Recognition of the phosphocarrier protein HPr by a nanobody

HPr is a small phosphocarrier protein of the bacterial phosphotransferase system for sugar uptake. The target here comes from Bacillota and has the sequence: MLKRSLQITHKLEPQPASRFVKAANQFQSRISLEMDGHRVDGKSMMSVMELANHQANTLTLLVEGEDEATAIEVLGSILEKEIT

The site is a mostly helical surface where small nonpolar side chains lie beside polar and charged ones. The binder is a nanobody of 126 residues, with the starting sequence: EVQLVESGGGLVQAGGSLRLFCAASGFTSNNFRTAWLRQAPGKRREWVADIITPEYKNYADSVKDRFTISRDNAKNTVSLQMNSLKPEDTAIYFCARRELTRDGGPPSSAEGYDYWGQGTQVTVSS

The two are predicted to dock like this:
Amino acid sequence: MLKRSLQITHKLEPQPASRFVKAANQFQSRISLEMDGHRVDGKSMMSVMELANHQANTLTLLVEGEDEATAIEVLGSILEKEIT
Amino acid sequence: EVQLVESGGGLVQAGGSLRLFCAASGFTSNNFRTAWLRQAPGKRREWVADIITPEYKNYADSVKDRFTISRDNAKNTVSLQMNSLKPEDTAIYFCARRELTRDGGPPSSAEGYDYWGQGTQVTVSS
Repeated sequence: MLKRSLQITHKLEPQPASRFVKAANQFQSRISLEMDGHRVDGKSMMSVMELANHQANTLTLLVEGEDEATAIEVLGSILEKEIT
Repeated sequence: EVQLVESGGGLVQAGGSLRLFCAASGFTSNNFRTAWLRQAPGKRREWVADIITPEYKNYADSVKDRFTISRDNAKNTVSLQMNSLKPEDTAIYFCARRELTRDGGPPSSAEGYDYWGQGTQVTVSS
């Protein structure tokens, strides 16, 4: 399992969240996002948008699976571009 | 021993095209983000484009829609197709690689890359 923590300076809007979820669904790995102690399924648009309503300064990306190294780099890059 | 070697640079008139190649050798896996960066005379090295997978490529705004990055795993090469070249594209172009799980340095800056080629010169005349 790989983890990557990102500092939040911009809230995750619906369009960037949709891009993240679409990309996450291309990977075999389990994808989770965690904010303020709440962990959600990163492959579910509903769950990702619910998490984005929390106010926190850190978002953690968690990835586990055969393609975890590629998945965390791709998904981490999407998040860095949109929320930092 | 790992090595990156750039090729395909040269002199071209504005509006023309060039294709750059980055050949990798000695790497034991394909788990790398590969980028092209460029350095014009008197300027800092500037990130141009990178590729993580064939589906996930990124471009600097200044080259978007003119440049295309591609990867050929069978030949262990990454290429940069440069169309509609402008005099401001004149620079030494470097190929660089970073490991996919690297901690430190953003992938949009030179500090984010551990492996570098020697560079290839691209000169665009007006």

Residues are numbered sequentially along each chain, not by an antibody scheme. Every structure and every effect on binding described here is computed, not measured.

At the start, the binder's Arg33 in CDR1 and Arg98 in CDR3 form salt bridges with target Glu73, and Arg33 also hydrogen bonds to target Ser77. In CDR2, Ile52 rests against target Glu73 and Val74, and Tyr56 against target Ala23 and Val74. In CDR3, Leu100 covers target Ala69, Thr70 and Glu73, while Thr101 meets the same alanine. Each candidate carries replacements in the parent sequence, meaning the best binder so far.

With I52H+L100Y, the predicted affinity for HPr falls. The parent's Ile52 and Leu100 lie against the target helix between Ala69 and Val74, whereas the candidate cannot be placed reliably. Larger, more polar rings may fit this surface less well than aliphatic side chains, but the two effects cannot be separated. Neither replacement is kept.

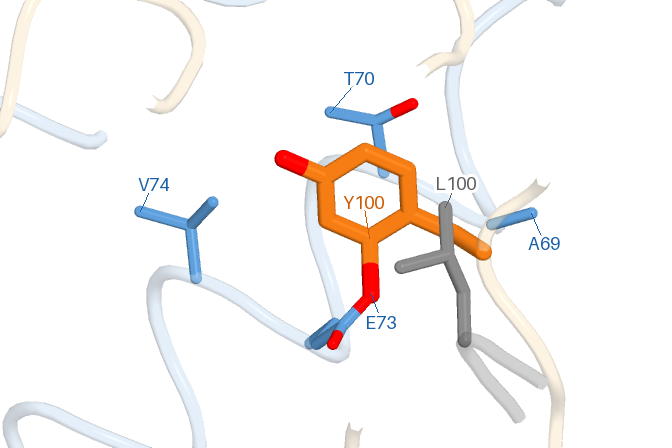
The L100Y replacement, with the old side chain in gray, the new one in orange, and target Ala69, Thr70, Glu73 and Val74 in blue. These views use one predicted model apiece and draw its polar contacts as dashes; only those that persist from model to model count as bonds in the text.

In a word, the prediction for Y56I+R98P is worse. The pair removes the ring that meets target Ala23 and Val74, along with a salt bridge to target Glu73, and no dependable binding mode emerges. Proline may also constrain the base of CDR3, although either replacement could be responsible. The parent sequence stands.

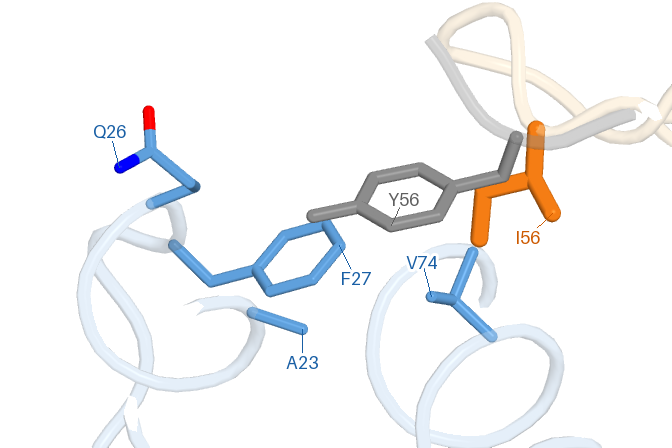
Y56I, with the candidate laid onto the parent's pose, beside target Ala23, Gln26, Phe27 and Val74.

Set against the parent sequence, R33K+Y56F is predicted to bind more weakly. Both replacements are conservative, yet the candidate's position on HPr is uncertain, and it is dropped. Lysine keeps the charge but lacks the guanidinium group of Arg33, which engages both Glu73 and Ser77 of the target. Phenylalanine keeps the ring that lay on target Ala23 and Val74 but lacks the hydroxyl. Either difference could matter.

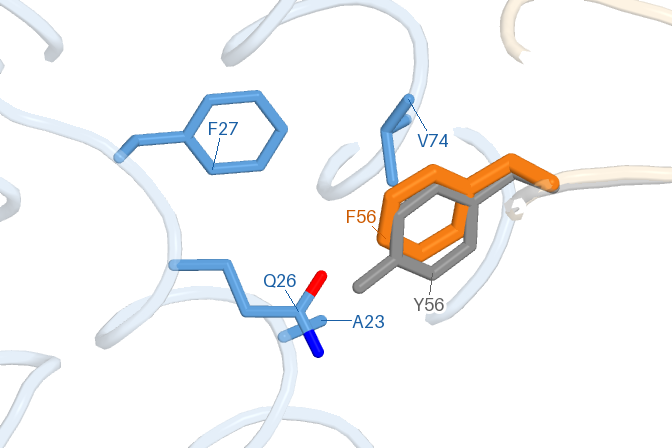
Y56F among target Ala23, Gln26, Phe27 and Val74.

The binder carrying R98H+T101G outperforms the parent sequence in modelled binding. His98 only grazes target Glu73, where arginine made a salt bridge. Gly101 gives up threonine's contact with target Ala69, and its backbone now hydrogen bonds to Glu73. Removing the side chain plausibly lets the main chain approach the carboxylate, though this comparison credits only the pair. Both replacements enter the parent sequence.

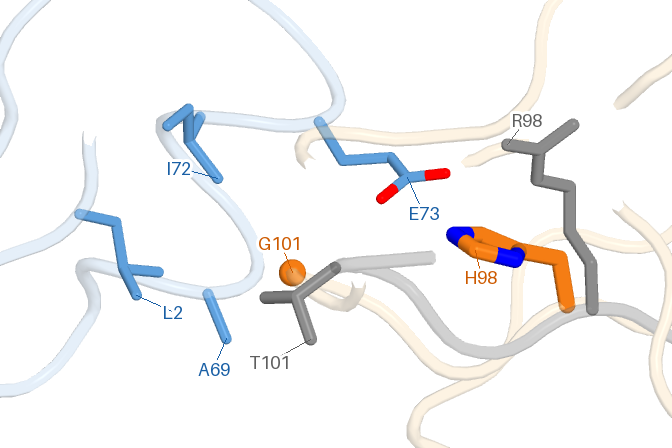
R98H+T101G with target Leu2, Ala69, Ile72 and Glu73.

Y56M is expected to weaken the complex greatly. In the current parent, Tyr56 lies against target Val74, Ser77 and Ile78 and hydrogen bonds to the backbone of Ile78. With methionine, the binder finds no convincing placement. A flexible thioether offers neither a flat aromatic face nor a hydroxyl, which may account for the loss. Tyrosine stays.

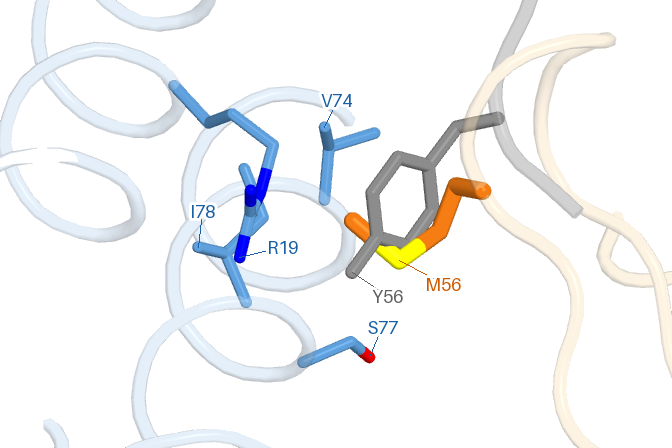
Y56M with target Arg19, Val74, Ser77 and Ile78.

With I52L+G104N, computed affinity falls sharply. In the parent, Ile52 sits on target Glu73 and Val74, and the backbone of Gly104 in CDR3 hydrogen bonds to target Arg4. The candidate's geometry is too uncertain to assign contacts. Leucine moves the branch point of the side chain, and asparagine narrows the backbone angles open to glycine, so either might disturb the fit. Neither is retained.

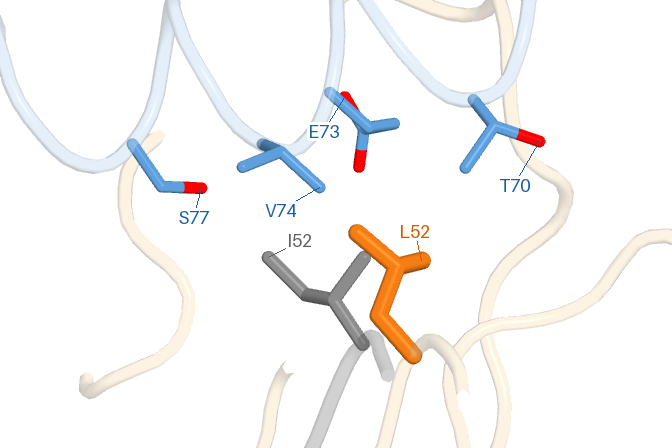
I52L with target Thr70, Glu73, Val74 and Ser77.

The one-word prediction for G105Y is better. Gly105 of CDR3 only brushes target Arg4 and Glu73, and the tyrosine makes no persistent contact with HPr, so direct contacts do not explain the gain. Elsewhere, binder His98 settles against target Glu73, which suggests an indirect effect on the shape of the loop. Tyr105 joins the parent sequence.

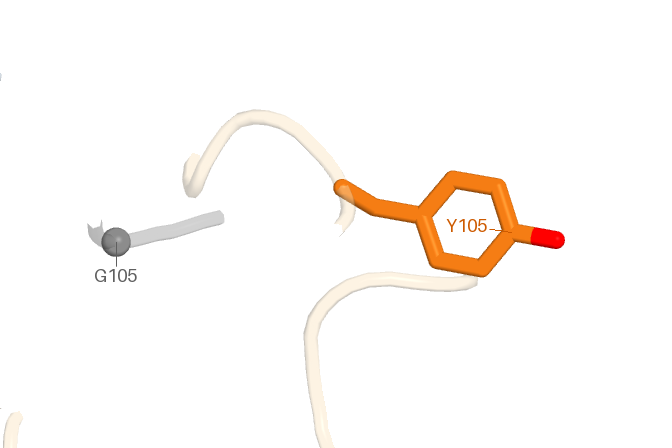
G105Y, with the old binder laid onto the new pose and no target residue close enough to be drawn.

Compared with this parent, G101M is predicted to bind far more weakly. The backbone of binder Gly101 hydrogen bonds to target Glu73, while the methionine candidate has no well-defined binding mode. A likely reading is that so close an approach of the main chain leaves little room for a side chain. Glycine is kept.

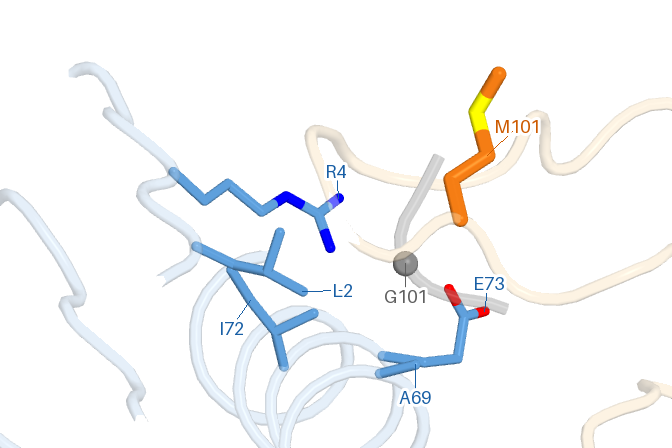
G101M with target Leu2, Arg4, Ala69, Ile72 and Glu73.

The binder carrying Y56I falls far short of the parent sequence in predicted binding. Tyr56 in this parent rests on target Ala23 and Val74, and with isoleucine the complex is no longer modelled with confidence. Earlier paired with R98P, the replacement now proves costly alone and is discarded. As with methionine, hydrophobicity seems insufficient without tyrosine's shape or hydroxyl.

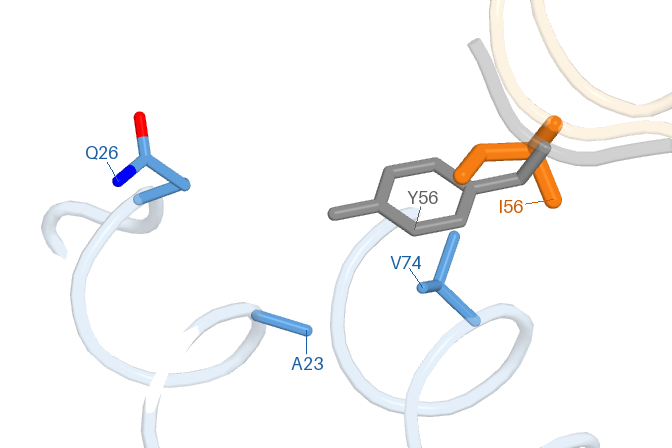
Y56I, with the candidate laid onto the parent's pose, near target Ala23, Gln26 and Val74.

L100R is expected to destabilize the complex severely. Binder Leu100 contacts target Ala69, Thr70 and Glu73. Arginine keeps Ala69 and Glu73 but loses Thr70, and binder His98 no longer rests on Glu73. A positive charge near a glutamate looks attractive, but no salt bridge appears, and the patch seems to prefer a compact nonpolar group. Leucine remains.

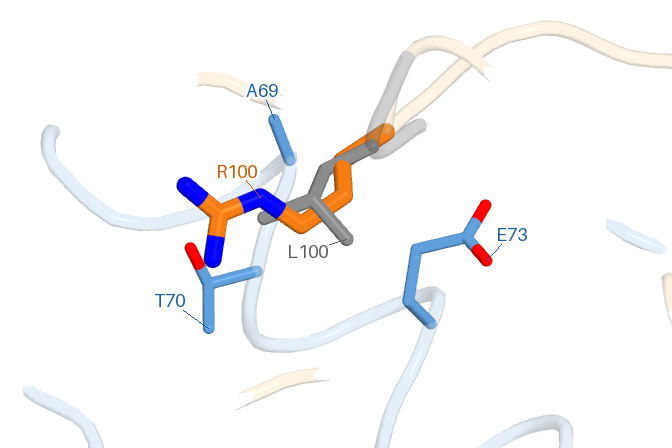
L100R with target Ala69, Thr70 and Glu73.

With P107S, predicted affinity stays about where it was. Pro107 of CDR3 lightly touches target Glu73 and Glu80, and serine lies more fully against Glu80. Binder Asn58 gains a hydrogen bond to target Ser77, and binder Tyr105 reaches target Arg4 and Ile72, while binder His98 loses its packing against Glu73. These changes may offset one another, and the parent sequence is unchanged.

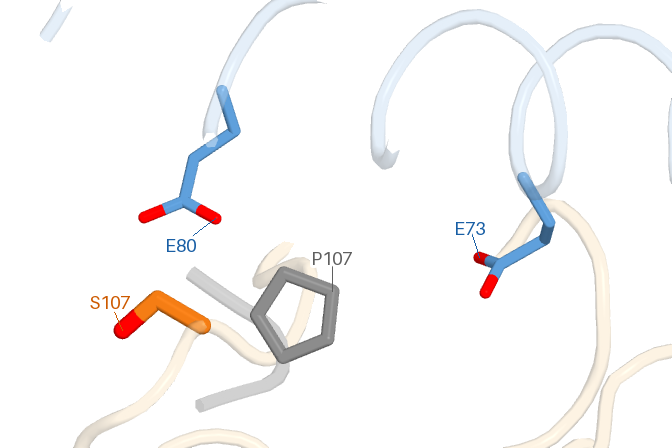
P107S with target Glu73 and Glu80.

Put briefly, the prediction for A110V is much worse. Neither alanine nor valine at this CDR3 position has a lasting contact with HPr. The packing of binder His98 on target Glu73 disappears, but P107S loses it without penalty, so the contacts leave the size of the effect unexplained. The branched side chain may disturb how the loop folds. Alanine stays.

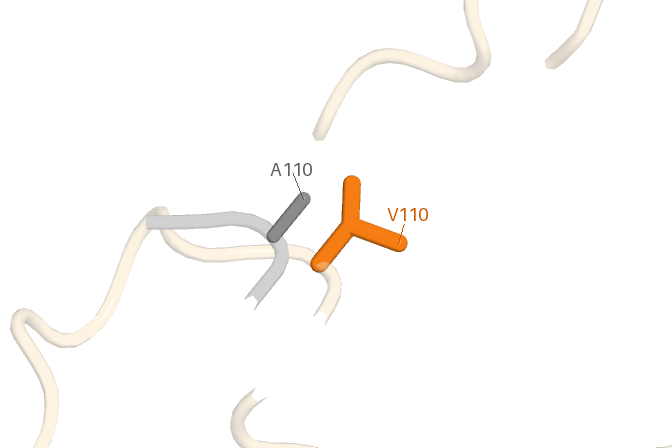
A110V, with no target residue near enough to be drawn.

Relative to the parent sequence, G101Y is computed to bind much more weakly. The parent's backbone hydrogen bond from Gly101 to target Glu73 gives way to a complex with no reliable arrangement. An aromatic ring fares as poorly as flexible methionine, consistent with a need for glycine's small size or backbone freedom. The candidate is set aside.

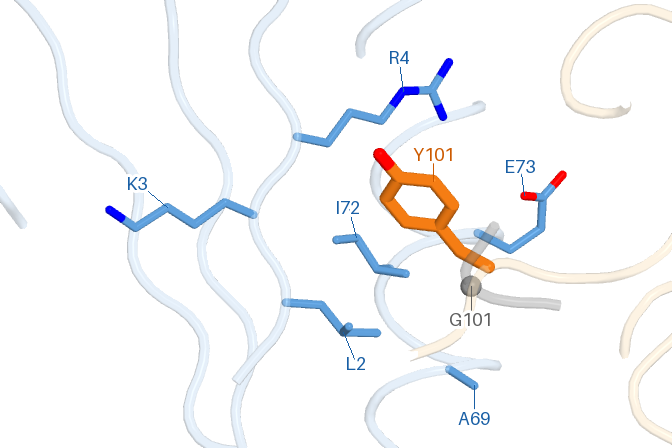
G101Y with target Leu2, Lys3, Arg4, Ala69, Ile72 and Glu73.

The binder carrying G101T underperforms the parent sequence by a wide predicted margin. This restores the starting residue, which once touched target Ala69, but alongside His98 and Tyr105 it leaves the binder without a trustworthy placement. The reversal isolates position 101 and suggests that even a modest side chain interferes with the backbone bond to target Glu73. It does not show whether R98H helps alone. Glycine again remains.

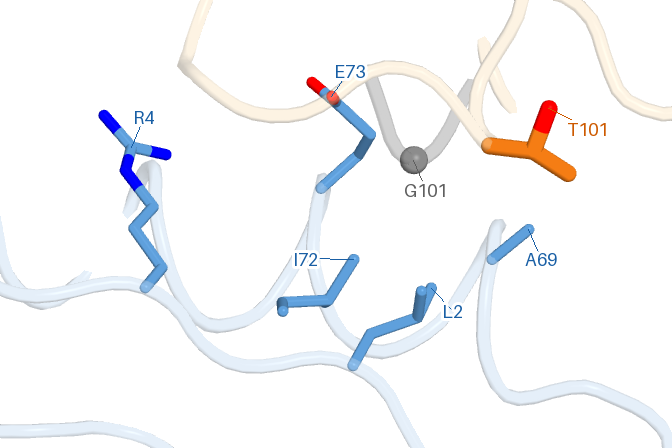
G101T with target Leu2, Arg4, Ala69, Ile72 and Glu73.

R33N is expected to weaken the complex. The salt bridge from binder Arg33 to target Glu73 and its hydrogen bond to target Ser77 are reduced to a glancing contact with Glu73. Binder Gly101 also loses its backbone bond to that glutamate. Binder Asn58 picks up a hydrogen bond to Ser77, apparently too little to make up for arginine's reach and charge. Arg33 is retained.

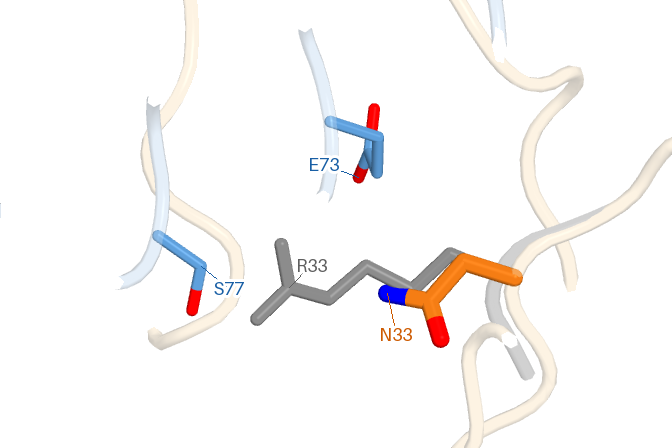
R33N with target Glu73 and Ser77.

With R102Q, modelled affinity falls. Arginine and glutamine at this CDR3 position both only skim target Glu73, so their direct contacts do not explain the difference. Binder His98 again loses its packing on that glutamate. Removing a positive charge near an acidic residue, or shifting the loop, may contribute. The parent keeps Arg102.

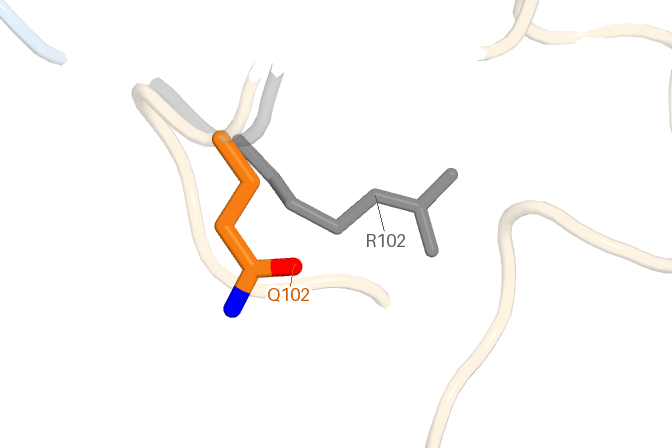
R102Q, with no target residue close enough to appear.

In short, the prediction for L100I is far worse. Isoleucine meets the same target residues as leucine, Ala69, Thr70 and Glu73, although binder His98 ceases to pack on Glu73. The contacts alone do not account for so large a loss. Taken with L100R, the result suggests that leucine's particular shape matters, and that branching next to the backbone may strain the loop. Leucine is kept.

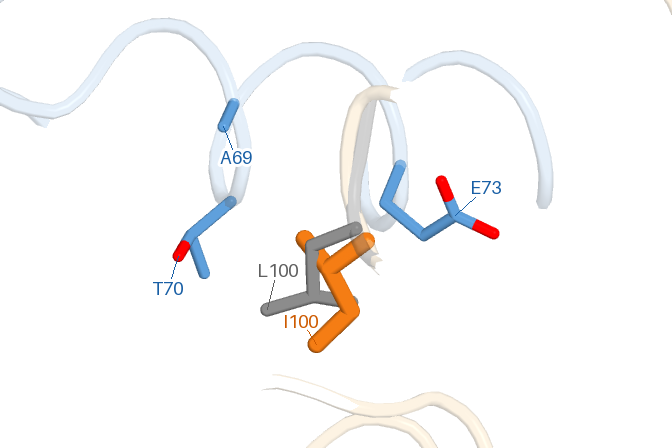
L100I with target Ala69, Thr70 and Glu73.

Set against the parent sequence, S108F is predicted to bind far more tightly. Ser108 of CDR3 scarcely reaches target Glu80, whereas phenylalanine lies across target Ser77, Glu80 and Lys81. Binder Asn58 now packs against Lys81 and hydrogen bonds to it, and binder Pro107 closes onto Glu80. Glutamate and lysine carry nonpolar methylene groups beneath their charged tips, and the ring probably uses that surface to extend the interface along the helix. The replacement is kept.

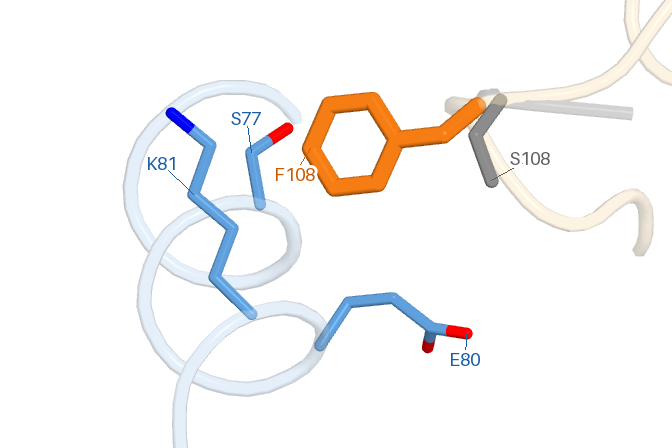
S108F with target Ser77, Glu80 and Lys81.

The best design of the series is therefore R98H+T101G+G105Y+S108F, which has a confidently modelled interface and is predicted to bind far better than the start. Its sequence is: EVQLVESGGGLVQAGGSLRLFCAASGFTSNNFRTAWLRQAPGKRREWVADIITPEYKNYADSVKDRFTISRDNAKNTVSLQMNSLKPEDTAIYFCARHELGRDGYPPFSAEGYDYWGQGTQVTVSS

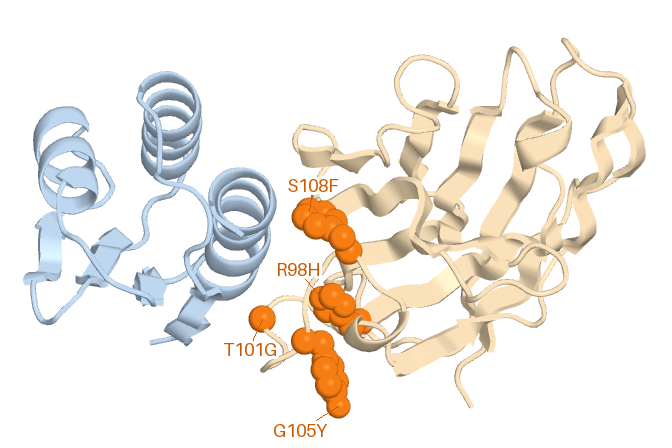
The whole final complex, with HPr in pale blue, the binder in pale orange, and side chains that differ from the start as orange spheres.

The predictions favor a binder that surrounds target Glu73 with polar partners. In the final complex these are a salt bridge from Arg33, a hydrogen bond from His98 and a backbone hydrogen bond from Gly101, while the backbone of binder Arg102 bonds to target Arg4. Around this center they favor closely fitted packing: the binder's Leu100 by target Ala69, Tyr56 on target Ala23 and Val74, and Phe108 over target Ser77, Glu80 and Lys81, supported by the binder's Asn58 and Pro107. Binder Ile52 packs on target Glu73 and Val74, though it is never varied alone.

The predictions disfavor a side chain at binder position 101, a short neutral residue at 33, nonaromatic substitutes at 56, and arginine or even isoleucine at 100. They also prefer Tyr105, Arg102 and Ala110 to the alternatives tried, although these binder side chains make little contact with HPr, which suggests that the shape of CDR3 deserves as much care as the residues that touch the target.